Minibinder variants against a PqqD family protein

The target is a PqqD family protein from Pseudomonadota.

Target sequence: MDTQPRSSLDFSVIVVPSPEVLAQELDGEAVLLNLDSECYFGLDDVGTRVWQHLLEHRRLERVCEEMRKEYEVDESSLRADILRLVEELIEAGIVTIEADSANDAGDS

Starting binder sequence: SYKNLSLEEFEEIMKKIVSEAVDKVKKNNLSMRETYEYLKKNADKYILEYFKDLEEMIIVLVFLTMDEYNKRYGGGFKFLPYQQ

Predicted structure:
Amino acid sequence: MDTQPRSSLDFSVIVVPSPEVLAQELDGEAVLLNLDSECYFGLDDVGTRVWQHLLEHRRLERVCEEMRKEYEVDESSLRADILRLVEELIEAGIVTIEADSANDAGDS
Amino acid sequence: SYKNLSLEEFEEIMKKIVSEAVDKVKKNNLSMRETYEYLKKNADKYILEYFKDLEEMIIVLVFLTMDEYNKRYGGGFKFLPYQQ
Repeated sequence: MDTQPRSSLDFSVIVVPSPEVLAQELDGEAVLLNLDSECYFGLDDVGTRVWQHLLEHRRLERVCEEMRKEYEVDESSLRADILRLVEELIEAGIVTIEADSANDAGDS
Repeated sequence: SYKNLSLEEFEEIMKKIVSEAVDKVKKNNLSMRETYEYLKKNADKYILEYFKDLEEMIIVLVFLTMDEYNKRYGGGFKFLPYQQ
């Protein structure tokens, strides 16, 4: 019996911004601050688009779908990059993960 | 709309605000939250015309203050750059 990976972030998750996070865009690049963890992010233009879709759609699968409408990019590479960014945002306390949301009215 | 400050004047004022904030953070060992509150209370609002609103101004000033602090003192606040 081999051990399994203990957890993985996948595209079925719902991402929720933490209430302590401040965010603004400067010249098309997002600035994110977590005043409690004392972490801050500067996102490039592509990362900023991912962030904007996270705020609007919250479901990673939908975020990926929207990004693919705007960019000609290999889907598996895009999905890997989205997961990497979201993992960093979780580590910095900028977002949290929920399995389901009864009030997720913006996704269909 | 037109602006009362030239871009050069705006940049000089921004630089001064950030430098003074970094000095305050170092002298008083301010947290990021305390830096945010300090800037919200004390930042010179002459430059507000270059921003959408006060909140945008303060968030940008905090970001620049943390970044300049790290540059001067070799760390203290965690920067997480993301580029694809």

All structures and effects described here come from computation, and none has been measured in an experiment.

The first mutant carries E56S, in the binder's third helix, where the glutamate rests against target Q24. It comes out level with the parent sequence in the prediction and is not kept. Serine still touches Q24 and adds a hydrogen bond to it, while binder D67 picks up contact and a hydrogen bond with target Y40. A long acidic side chain appears unnecessary here.

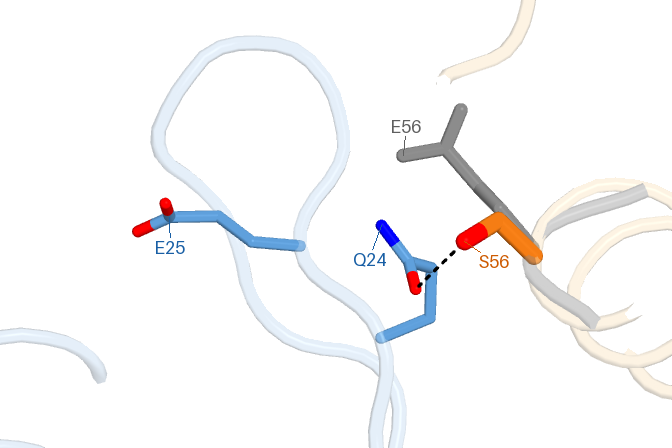
E56S beside target Q24 and E25, with the old side chain in gray, the new one in orange and target residues in blue. In every panel, a dashed line is a polar contact in that particular model; a bond that most other predictions lack is treated as absent in the text.

F79V changes a residue of the binder's strand that lies against target Y40 and F41. The mutant scores about the same as the parent sequence, which stays in place. Valine keeps the Y40 contact but loses F41, and binder D67 again gains a hydrogen bond to Y40. Valine suits strands well, which may offset its shorter reach.

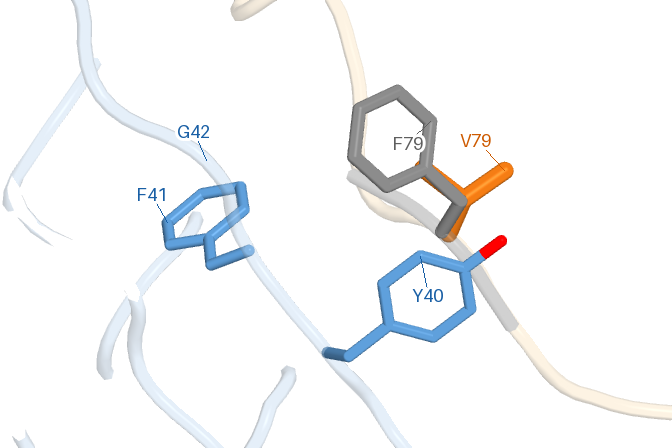
F79V with target Y40, F41 and G42.

M32H and Y82V are made together. In the binder's second helix, M32 touches target L35, E38, C39 and Y40 and hydrogen bonds to E38 through its backbone. In the strand, Y82 lies against target L43, G47 and L85 and forms hydrogen bonds with the backbones of D44 and D81. The pair comes out behind in the prediction and is dropped. The mutant cannot be placed reliably on the target, so its contacts are unknown. A more polar residue at 32 or a smaller one at 82 could each weaken hydrophobic packing.

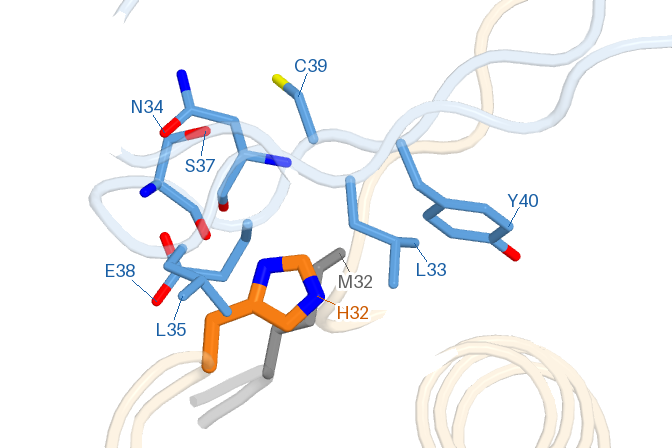
M32H with target L33, N34, L35, S37, E38, C39 and Y40.

M32L alters the same methionine alone, again at its site among target L35, E38, C39 and Y40. The prediction is essentially unchanged, and the parent sequence stands. Leucine retains L35 and E38, including the backbone hydrogen bond, but no longer reaches C39 or Y40. Those two contacts seem dispensable when the side chain stays hydrophobic.

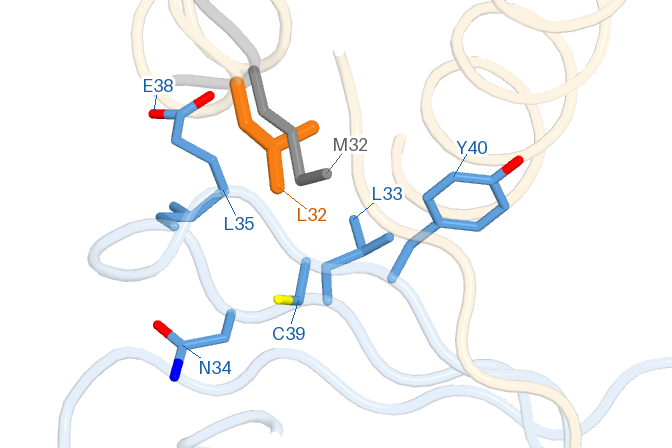
M32L with target L33, N34, L35, E38, C39 and Y40.

L80T falls in the binder's strand, where leucine touches target F41 and pairs backbone to backbone with Y40. This swap is predicted to stabilize the complex, and the mutant becomes the parent sequence. Threonine keeps both interactions and adds a backbone hydrogen bond with target G42. Its branched side chain favors an extended backbone, so the gain probably comes from better pairing with the target's strand.

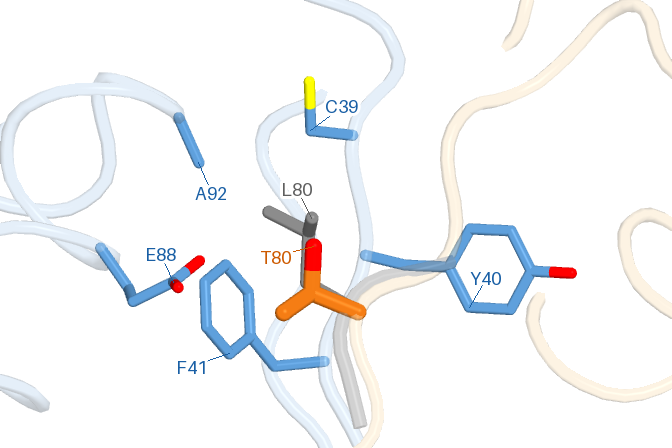
L80T with target C39, Y40, F41, E88 and A92.

G76K puts a lysine in the binder loop ahead of the strand, where glycine only grazes target E38. The result is a tie with the parent sequence, and the swap is left out. Lysine also makes little contact with E38. Having opposite charges near each other does not produce a salt bridge in this model.

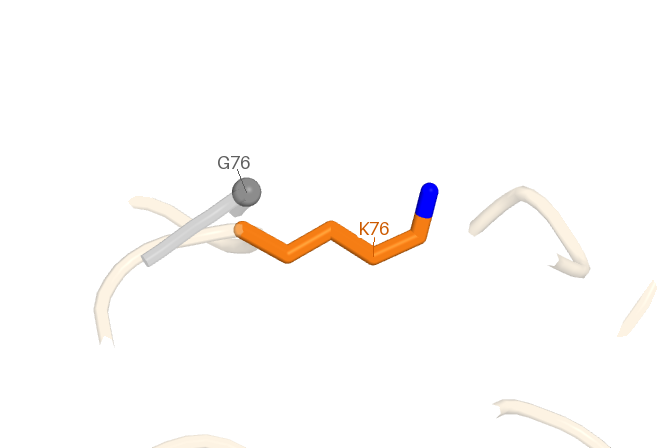
G76K, with no target residue near enough to be drawn.

The next mutant combines M66Q, in the binder's third helix, with F77M, in the loop. Both original residues press on target Y40, and F77 also touches E38. It scores far below the parent sequence and is discarded. The binder shifts position, leaving Q66 without a consistent contact and M77 only brushing target F41, G42 and L43. Binder D67 loses its backbone hydrogen bond to Y40, and binder K78 loses its pairing with E38 and its contact with C39, although Y82 newly touches target V46. The hydrophobic cover around Y40 probably helps hold the binder in register, but the two swaps cannot be judged separately.

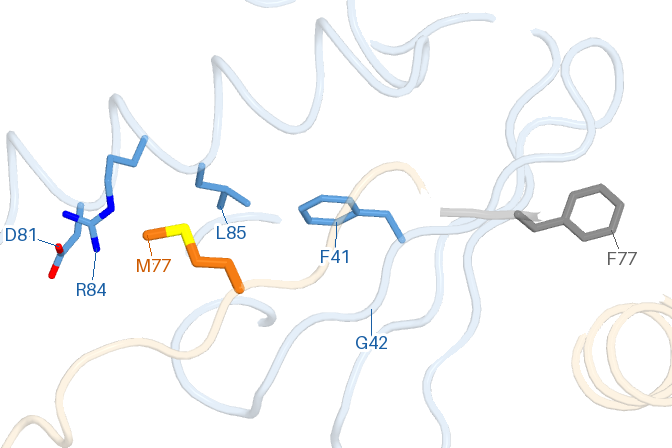
F77M with target F41, G42, D81, R84 and L85, with the parent binder superimposed on the mutant.

E56D shortens the binder glutamate that meets target Q24, and P81V replaces a strand proline that has only marginal contact with target G42. Together they are predicted to destabilize the complex, so neither is retained. Aspartate touches and hydrogen bonds to Q24, valine remains marginal at G42, and binder F79 loses a contact with G42. That loss may reflect a disturbed strand, though either swap could be responsible for the result.

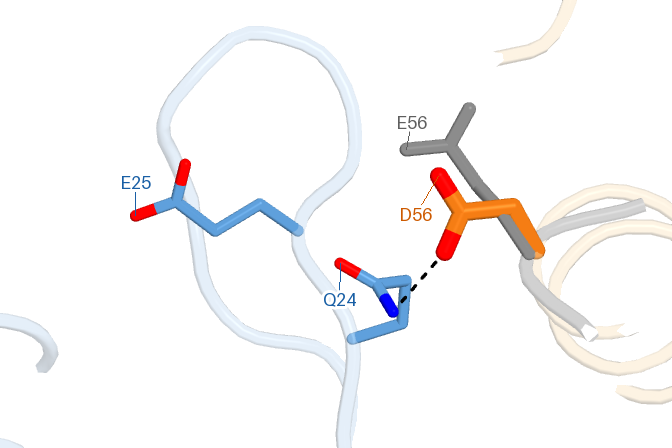
E56D with target Q24 and E25.

S31N sits in the loop just before the binder's second helix, where serine skims target E38. The mutant comes out behind in the prediction and is set aside. Asparagine has equally little contact with E38, so the interface offers no explanation. Serine often caps the start of a helix, and the cost may lie within the binder.

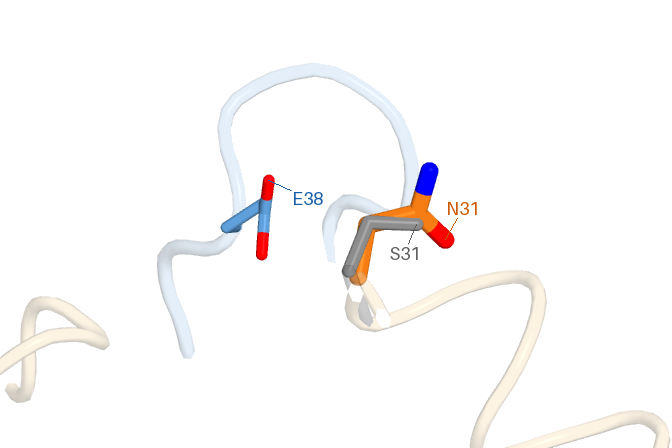
S31N with target E38.

In the binder's second helix, R33F replaces an arginine that leans on target L35 and forms a salt bridge with target D36. The prediction puts this mutant far behind, and the parent sequence is unchanged. No dependable binding arrangement emerges for it. Phenylalanine could in principle pack against leucine but cannot pair with aspartate, which suggests that the positive charge matters beside this acidic loop.

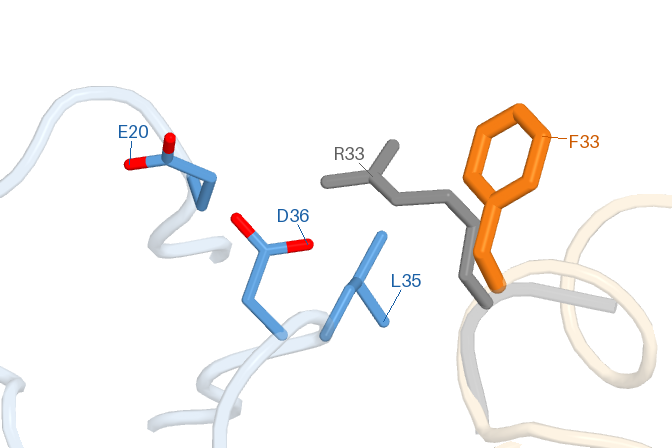
R33F with target E20, L35 and D36, with the mutant superimposed on the parent complex.

Y36T lies one turn further along that helix, where the binder's tyrosine covers target L22 and L35. It scores below the parent sequence and is not carried forward. Threonine loses L22 and hardly reaches L35, so it is probably too short to bury this pair of leucines.

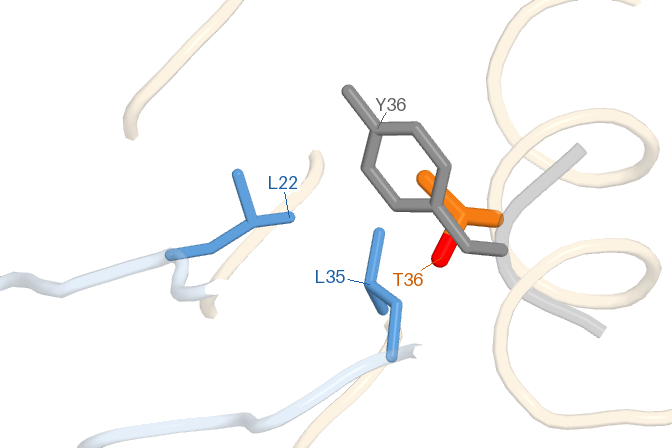
Y36T with target L22 and L35.

P81Y returns to the binder's strand proline and its faint contact with target G42. The mutant comes out ahead in the prediction and takes over as the parent sequence. Tyrosine lies across target G42, L43 and D44, and binder M66 gains a backbone hydrogen bond to target Y40. The large ring likely helps by covering surface that proline leaves open. Valine made no such contacts in the earlier double mutant, which fits the idea that reach matters more than simply removing proline.

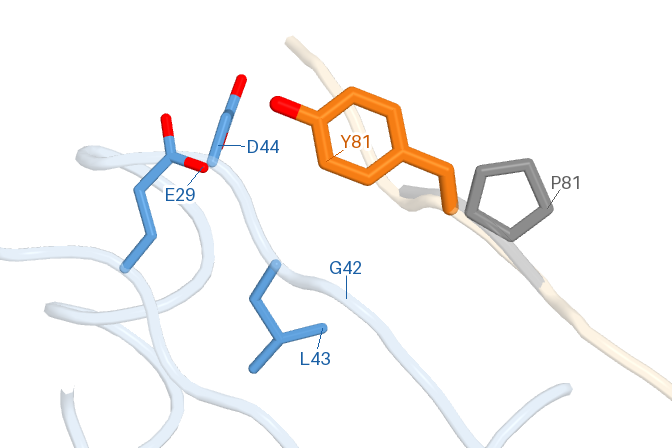
P81Y with target E29, G42, L43 and D44.

E56Q and D67N turn two acids of the binder's third helix into amides. E56 rests on target Q24, while D67 has a backbone hydrogen bond to target Y40. The double mutant scores above the parent sequence and replaces it. Q56 keeps the Q24 contact and hydrogen bonds to the backbone of target E25. N67 keeps its backbone bond and adds packing and a side-chain hydrogen bond with Y40, and binder Y82 now touches target R84. Amides can donate hydrogen bonds and avoid repulsion from an acidic target, which may explain the gain. Neither swap is tested alone, and the level result for E56S suggests that losing the charge at 56 is not enough.

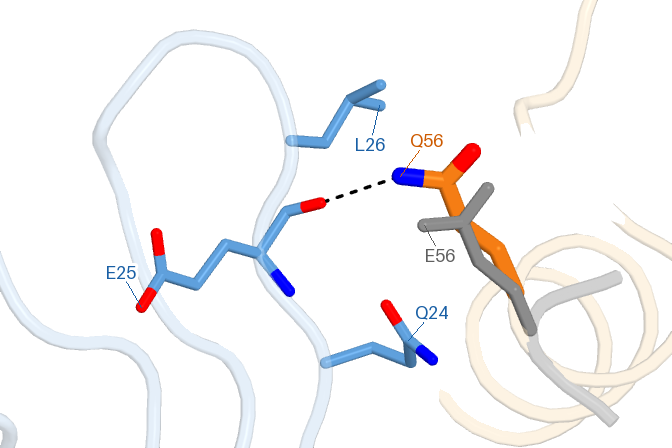
E56Q with target Q24, E25 and L26.

E55K is paired with Y82N. In the binder's third helix, E55 only brushes target Q24. Binder Y82 pairs with the backbone of target G42 and D44, contacts L43, G47, R84 and L85, and hydrogen bonds to the backbone of target D81. The combination is predicted to destabilize the complex and is dropped. Lysine remains peripheral. Asparagine preserves the strand pairing and the L43 and L85 contacts and finds a hydrogen bond to target E88, but gives up G47, R84 and D81. Losing the ring is the likelier cause, though a contribution from E55K cannot be excluded.

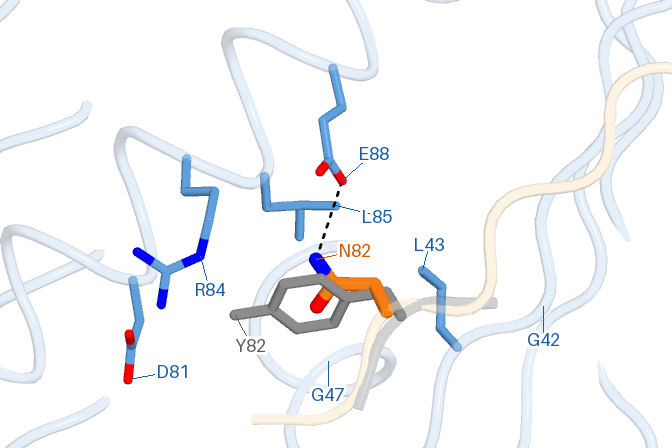
Y82N with target G42, L43, G47, D81, R84, L85 and E88.

Another mutant joins N28E, at a position in the binder's first helix with no lasting target contact, to M66L, where methionine packs against target Y40 and hydrogen bonds to it through the backbone. It scores on a par with the parent sequence, which is retained. E28 stays out of the interface, L66 keeps both interactions with Y40, and binder M32 gains contact with target C39. Leucine appears to be an adequate hydrophobic substitute beside Y40.

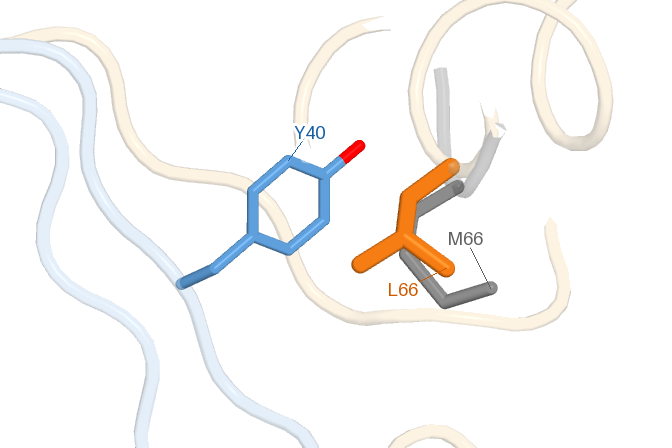
M66L with target Y40.

I59V trims a residue of the binder's third helix that sits against target L22, Q24 and L33. The predicted complex is about as stable as before, and the swap is not adopted. Valine touches all three residues, so the site seems to tolerate one less carbon.

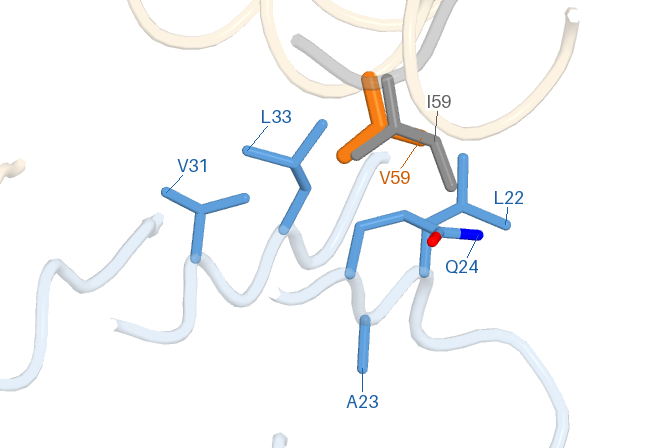
I59V with target L22, A23, Q24, V31 and L33.

The best design carries L80T, P81Y, E56Q and D67N. It scores far above the starting binder, and its interface is predicted with confidence.

Final binder sequence: SYKNLSLEEFEEIMKKIVSEAVDKVKKNNLSMRETYEYLKKNADKYILEYFKDLEQMIIVLVFLTMNEYNKRYGGGFKFTYYQQ

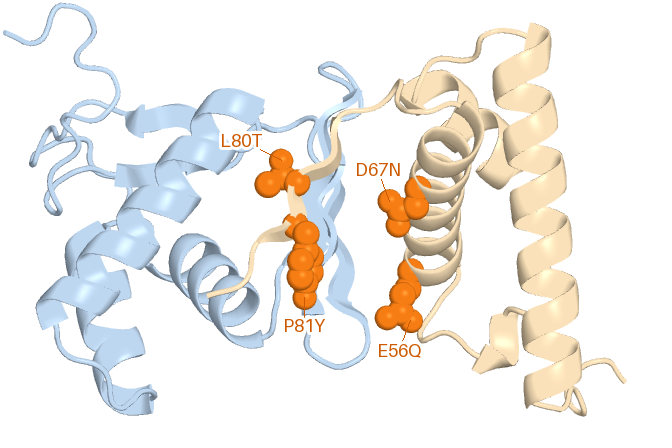
The final complex, with the target in pale blue, the binder in pale orange and the side chains that differ from the start as orange spheres.

Against this target, the predictions favor a binder strand that pairs with the target backbone from E38 to D44, using binder positions 78, 80 and 82. Threonine suits position 80, and tyrosines suit 81, over target G42 and D44, and 82, against target L43, G47, R84 and L85. Target Y40 is the hub, surrounded by binder F63, M66, F77 and F79, with hydrogen bonds from N67 and N70. Valine at 79 and leucine at 66 are tolerated.

On the helices, the predictions favor hydrophobic residues at binder positions 32 and 59, a large ring at 36 over target L22 and L35, and arginine at 33 to pair with target D36. Neutral amides at 56 and 67 are favored as a pair. The changes to avoid are an aromatic in place of R33, a small residue at 36, asparagine at 31, and replacing M66 and F77 together with glutamine and methionine. Shrinking Y82 also looks unfavorable, although that evidence comes only from double mutants.